# Mutations in a minibinder against a DUF3276 family protein

The target is a DUF3276 family protein from the Bacteroidota/Chlorobiota group.

Target sequence: MEALMPNTNSLYSTMVRAGRTTYFVDVKEAKNGNKYLSISENRINGDEKKRTTVRVFGESIPEFKKAVEDAAAAVAS

Starting minibinder sequence: MSEGERHIEELIRQFAEVAKVEKDPALAAMDYEYLLARIYEFSDAYGLSKRVRRRFVRELLRVFEELVRRISQ

Modelled complex:
């Protein structure tokens, strides 16, 4: 019944502002001690506050990083 | 200075850079609340004293209050 606890440790956080959106790129620690990437988007549209969070777990992080780098290169081309 | 303290200082510096040109107090408030929670989580994770945590909380608040005053002018 205690599948989730409200508290997780944050070990790193950085922010990127993009217009009316703020991205936070965090490293968090799961209860089993494994670190994961947590990417959150804060945005306001009129009166709406929206936060979306995506988690990328340890063994997938290198591939995720490569995918983002490749996509960024494609945007720039 | 400890690793946790360095991370918090850099995070506040990033927020301060954004705050200098911020025009949207609602988004700034949302980001402030997010960062405040991070300071407490960092303090727990890195074992920072309550005195050190309070210093960072005050510093973050100062940046936010200066932003609010600027927007209100």
């Amino acid at each position: 019944m205690e599948a989730l606890m409200p508290n997780t440790n944050s070990l790193y956080s950085t922010m990127v502002r993009a217009g009316r959106t703020t991205y936070f790129v965090d490293v968090k620690e799961a209860k089993n001690g494994n670190k994961y990437l947590s990417i959150s988007e804060n945005r306001i549209n009129g009166d709406e506050k929206k936060r979306t969070t995506v988690r990328v777990f340890g063994e997938s992080i290198p591939e995720f990083k490569k995918a983002v780098e490749d996509a960024a290169a494609a945007v720039a081309s | 200075m400890s690793e946790g303290e360095r991370h918090i200082e850099e995070l506040i510096r990033q927020f301060a850079e954004v705050a200098k040109v911020e025009k949207d107090p609602a988004l700034a408030a949302m980001d402030y609340e997010y960062l405040l929670a991070r300071i407490y989580e960092f303090s727990d994770a890195y074992g920072l004293s309550k005195r050190v945590r309070r210093r960072f909380v005050r510093e973050l608040l100062r940046v936010f209050e200066e932003l609010v005053r600027r927007i209100s002018q």

All structures, and every judgment of whether binding rises, falls or holds, are computed rather than measured.

(1) Against the starting design, the D24E+L27N+E41Q variant loses heavily on predicted affinity. Originally, binder D24 forms a salt bridge with target R20, binder L27 lies against target R17, R20, T21, N42 and I44, and binder E41 hydrogen-bonds to target S10. The variant cannot be placed reliably, so its contacts are unknown. Making the well-packed leucine polar is a plausible cause, though it is not tested alone.

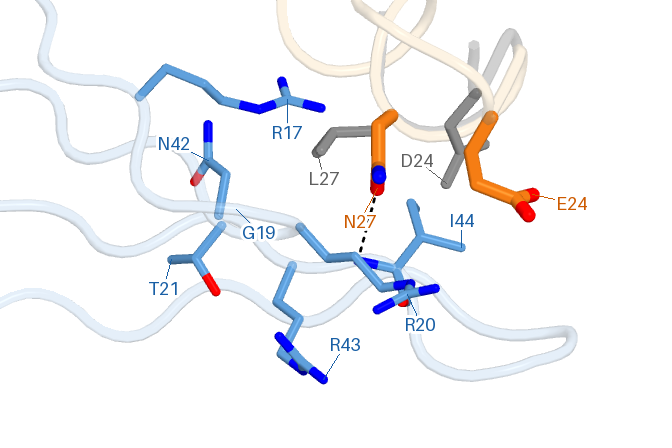
L27N and D24E near target R17, R20, N42 and I44, with old side chains gray, new ones orange and target residues blue. These views use one predicted model apiece and draw its polar contacts as dashes; only those that persist from model to model count as bonds in the text.

(2) The binder receives V18I+Y46V, and the predicted outcome for binding is a steep decline. In helix 1, binder I18 keeps the valine's contact with target R17 and adds target M15. In helix 2, binder Y46 rests against target L11 and hydrogen-bonds to its backbone, whereas V46 makes no lasting contact. Losing the tyrosine's reach and hydroxyl probably outweighs the added packing.

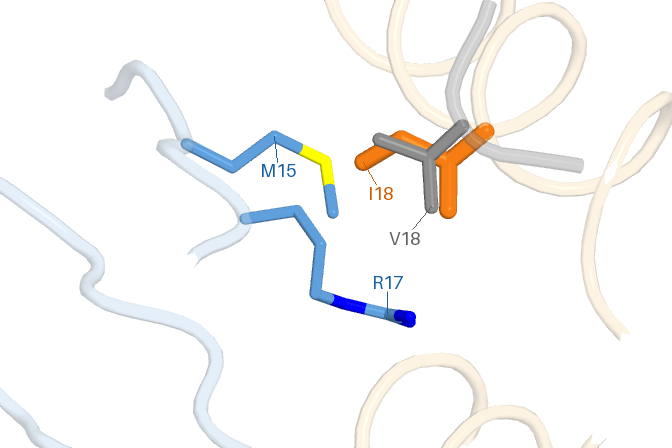
V18I beside target M15 and R17.

(3) The Q14Y+E41N variant is set against the starting design, and its computed binding is far inferior. The mutations replace binder Q14, which hydrogen-bonds to target T14 and the backbone of target M15, and binder E41, the partner of target S10. No dependable bound structure emerges, so the loss of these bonds is only a possible explanation.

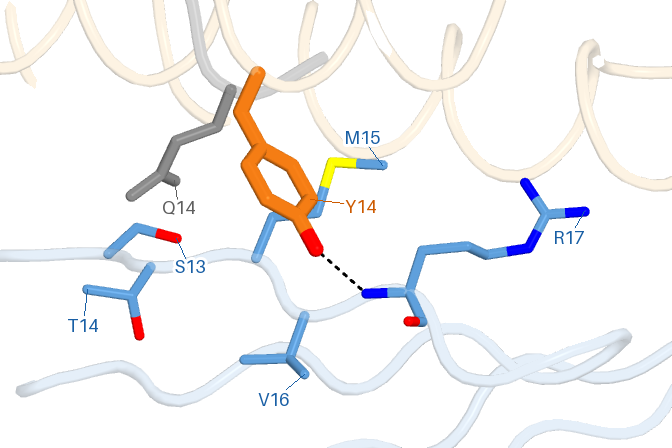
Q14Y alongside target residues S13 through R17.

(4) Against the starting design, F15N+Y34L wins on predicted affinity and becomes the current lead. Binder N15 only grazes target M15, against which the phenylalanine sat. Binder L34 keeps target F24 and reaches N42, giving up the tyrosine's contacts with target S40 and R51 and its hydrogen bond to D26. Elsewhere, binder L11 meets target M15, binder M30 shifts toward target R43, and binder E33 forms a salt bridge with target K49. The mutated sites mostly lose contacts, so the gain may come from these surrounding adjustments.

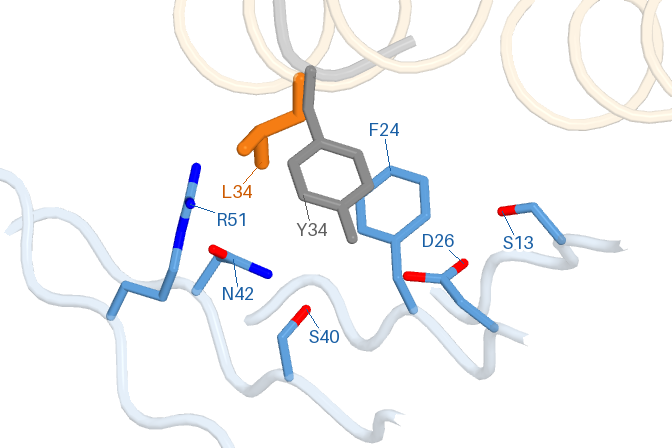
Y34L among target F24, D26, S40, N42 and R51.

(5) With Q14Y+R38Y introduced into the current lead, modelled binding falls sharply. Binder Y14 exchanges the glutamine's hydrogen bonds for one to the backbone of target R17, and touches target M15 and V16. Binder Y38 packs more broadly than the arginine, but its link to target D26 changes from a salt bridge to a hydrogen bond. Extra aromatic surface apparently fails to replace the original polar interactions.

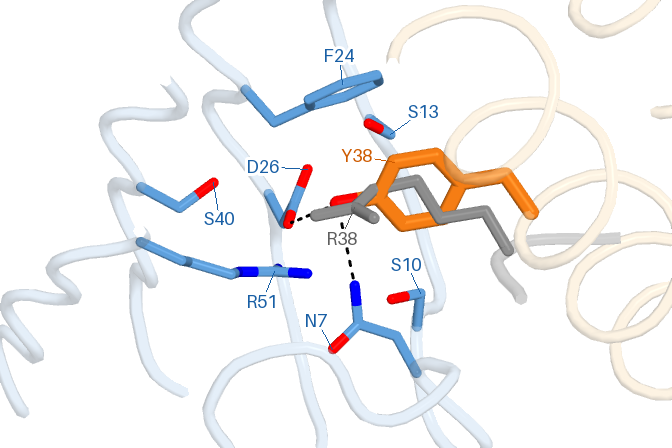
R38Y with target S10, S13, F24 and D26.

(6) When L34F+F42E is compared with the current lead, its predicted binding proves much weaker. In the lead, binder L34 contacts target F24 and N42, while binder F42 covers target S10, L11, Y12 and S13. The variant has no trustworthy placement. A carboxylate is costly to bury and may suit the ring's former site poorly, although the larger residue at binder position 34 could also contribute.

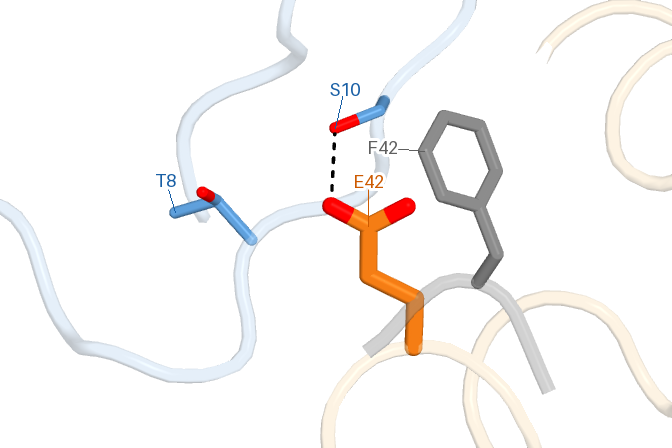
F42E near target T8 and S10, with the old binder superimposed on the new pose.

(7) Against the current lead, E22D+Y40L+D44L loses by a wide margin on computed affinity. Binder E22, in a loop, pairs with target R17, whereas binder Y40 has no stable target contact and binder D44 only brushes target N9. A shorter aspartate might struggle to reach the arginine, but the variant's bound geometry is too uncertain to establish a cause.

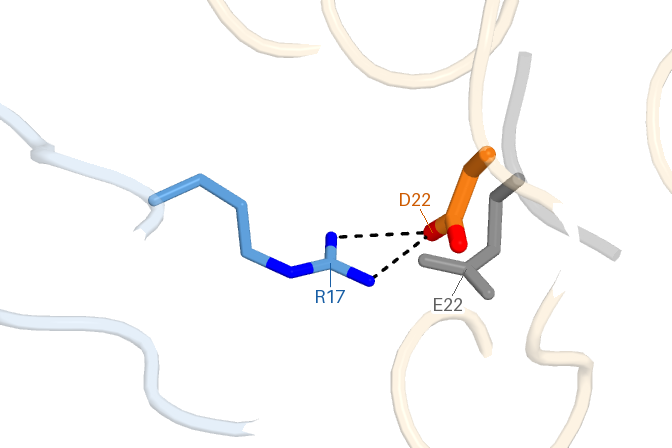
E22D next to target R17.

(8) The mutations E41Y+F42V are made, and the expected outcome for binding is essentially no change. Binder V42 retains only target S10 from the stretch that the phenylalanine covered. Binder Y41 lies against target T8 and S10, and a bond between backbones replaces the glutamate's hydrogen bond to that serine. Binder A45 also reaches target L11. Gains and losses may cancel, and neither mutation is kept.

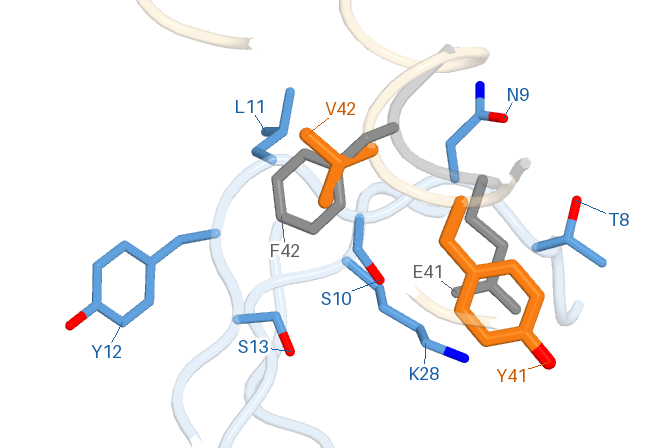
E41Y and F42V along target residues T8 through S13.

(9) The H7T+R38I+E41I variant is set against the current lead, and its modelled binding is markedly inferior. In the lead, binder H7 touches target Y12, binder R38 forms a salt bridge with target D26, and binder E41 hydrogen-bonds to target S10. Isoleucine side chains can supply neither polar interaction, which may help explain why no credible complex is obtained.

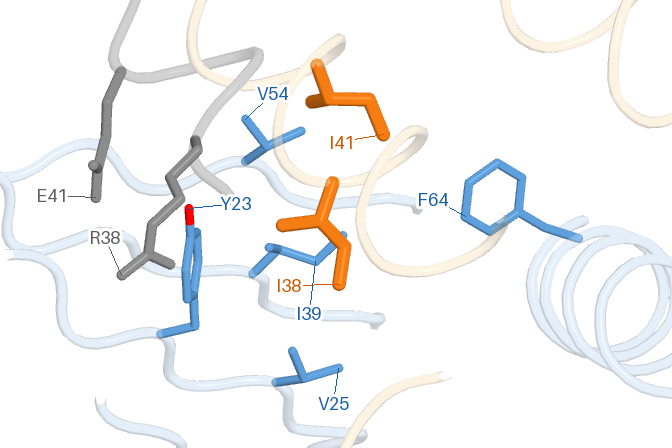
R38I and E41I with target Y23, V25, I39, V54 and F64, the old binder overlaid on the new pose.

(10) Against the current lead, H7Y+F42M wins on predicted affinity, and both mutations are carried forward. Binder Y7 contacts target Y12, as the histidine did, and binder M42 keeps target S10 and Y12 from the phenylalanine's footprint. Binder L35 gains target M15, while binder R38 gains target S13 and no longer sits near the like-charged target K28. A larger ring and a flexible methionine may fit better around target Y12, but their effects cannot be separated.

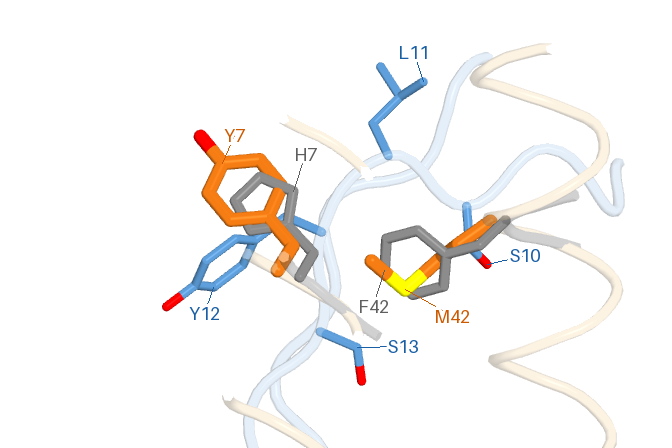
F42M and H7Y around target S10, L11, Y12 and S13.

(11) The binder is changed by N15F+P25I+L34Y, and the computed outcome is a decline in binding. Binder F15 regains packing against target M15. Binder Y34 keeps the leucine's contact with target F24, reaches R51 and hydrogen-bonds to target D26 and S40. However, binder M30 loses target R43, and the salt bridge from binder E33 to target K49 disappears. Binder position 25 has no persistent target contact with either residue, so any effect of removing proline is probably indirect, through the start of helix 2.

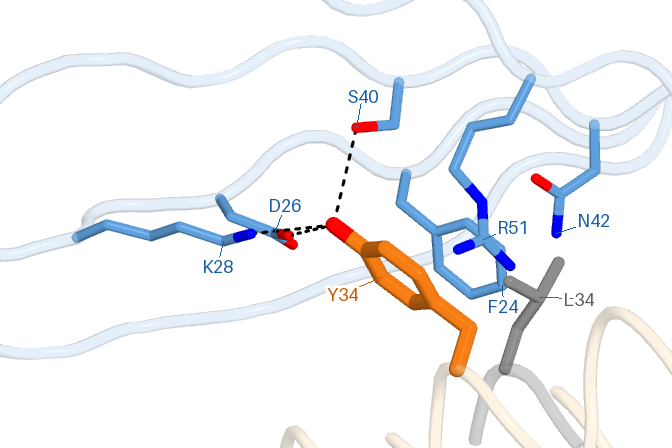
L34Y facing target F24, D26, S40 and R51.

(12) Set against the current lead, N15F+R38Y+M42Y is predicted to bind far less well. In the lead, binder N15 skims target M15, binder R38 bonds to target S13 and D26, and binder M42 fits against target S10 and Y12. The new contacts cannot be assigned reliably. As in variants 5 and 9, removing the arginine accompanies a large drop, suggesting that it matters, although other mutations are present each time.

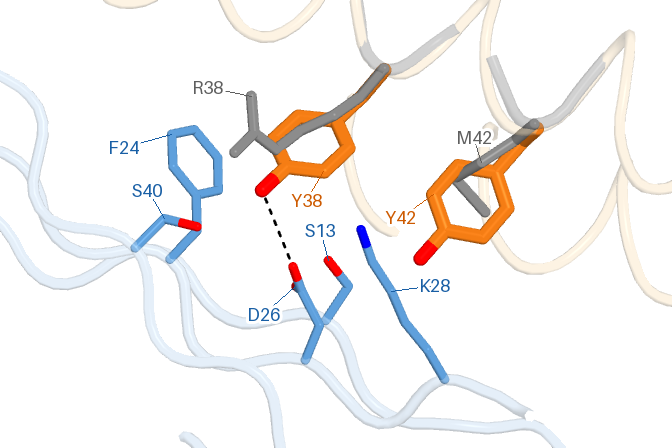
R38Y and M42Y near target S13, F24, D26 and K28, with the old binder aligned to the new pose.

(13) Against the current lead, N15F+M30F+L34Y wins on modelled affinity and takes its place. Binder M30 touched target N42 and R43, whereas binder F30 spreads across target N42, I44, K49, K50 and R51. Binder F15 again rests on target M15, and binder Y34 recovers target S40, R51 and the hydrogen bond to D26. Variant 11 shares both reversions, which points to the new ring, plausibly lying along the aliphatic parts of the target's lysines and arginine. That variant also carries P25I, however, so the comparison does not isolate M30F.

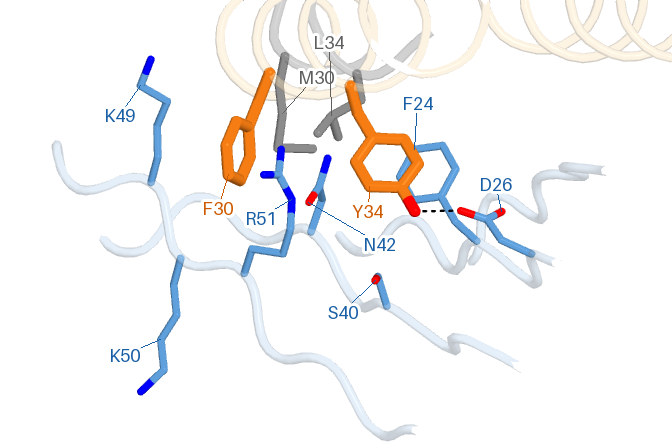
M30F and L34Y with target F24, D26, N42, K49, K50 and R51.

(14) The pair Q14N+A28D is introduced, and predicted binding declines. Binder N14 preserves the glutamine's hydrogen bonds but no longer packs against target T14. Binder D28 forms a salt bridge with target R17, which the alanine scarcely reached, while binder E22 loses its own bridge to that arginine. The added acid thus seems to displace an existing partner, and the shorter amide may fit less closely.

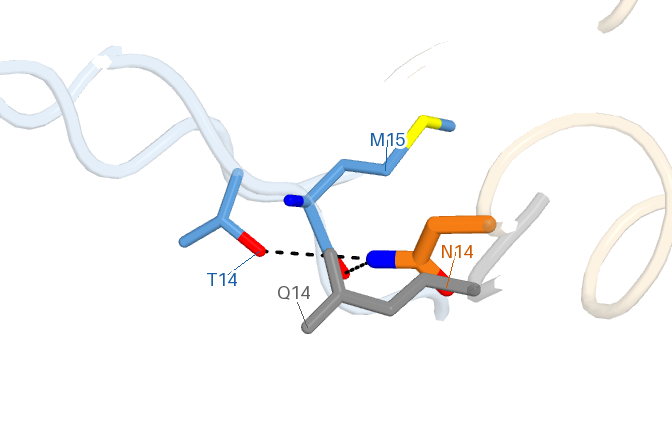
Q14N beside target T14 and M15.

(15) The D31N+L67A variant is compared with the current lead, and its computed binding is inferior. Binder N31 keeps the aspartate's hydrogen bonds to target T22 and N42 but, being neutral, loses the salt bridge with target R17. Binder L27 also loses target R17 and R20. The missing charge is a likely cause, although shrinking binder L67, in helix 3 and without a steady target contact, could disturb the binder's own packing.

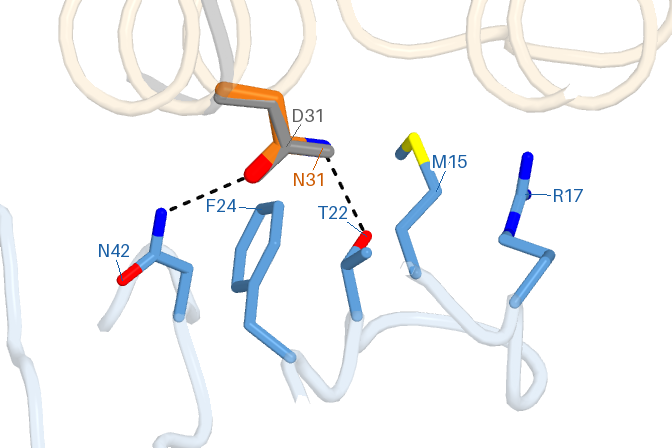
D31N among target R17, T22, F24 and N42.

(16) Against the current lead, Y7M+Q14V+Y34L loses substantially on predicted affinity. Binder M7 still touches target Y12, but binder V14 keeps only packing against target M15, without the glutamine's hydrogen bonds. Binder L34 forfeits the bond to target D26, and binder F30 loses target K50. Because Y34L was part of a predicted gain in variant 4, Q14V is the more natural suspect, though the leucine may behave differently beside binder F30.

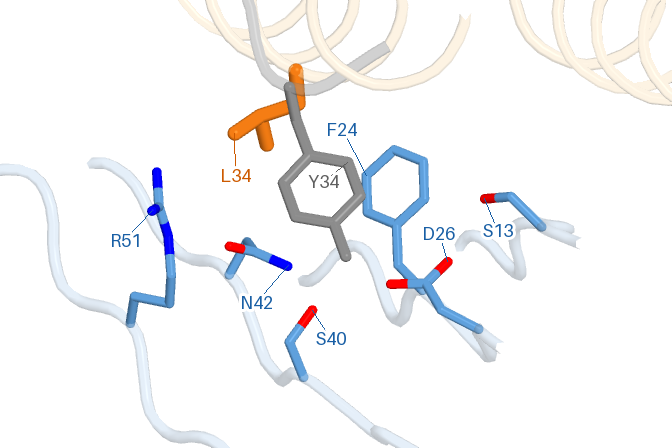
Y34L near target F24, D26, S40, N42 and R51.

The best design overall is variant 13, which is predicted to bind far better than the starting design and has a confidently modelled interface. Its net mutations are H7Y+M30F+F42M, since binder positions 15 and 34 return to their original residues.

Final sequence: MSEGERYIEELIRQFAEVAKVEKDPALAAFDYEYLLARIYEMSDAYGLSKRVRRRFVRELLRVFEELVRRISQ

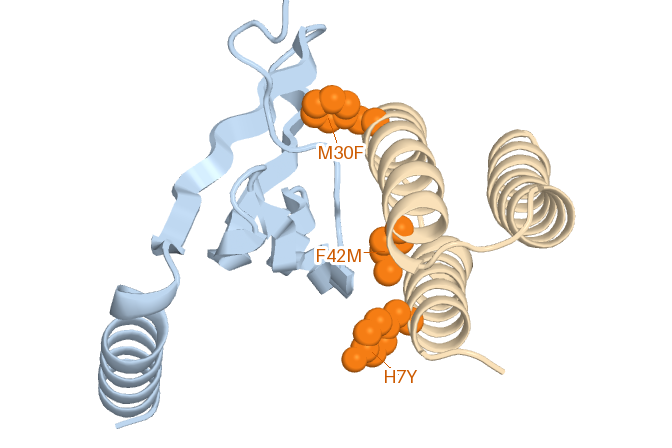
The final complex, with the target pale blue, the binder pale orange and side chains that differ from the start as orange spheres.

The predictions favor a binder that lays two helices across the target's strands, combining nonpolar packing with specific polar bonds, though every preference is inferred from combined mutations. In helix 1, they favor an aromatic residue at position 7 against target Y12 and glutamine at 14 against target T14 and M15. In helix 2, they favor leucine at 27 and phenylalanine at 30 around target N42 and I44, methionine at 42 beside target Y12, and tyrosine at 46 to reach the backbone of target L11. Binder positions 15 and 34 depend on context, with phenylalanine and tyrosine favored alongside F30. Acids at binder positions 22 and 31 complement target R17, and arginine is preferred at binder position 38. The changes to avoid, on these predictions, are replacing binder Q14 or R38, putting polar or charged residues at 27 or 42, shortening 46, neutralizing 31, and adding an acid that competes for target R17.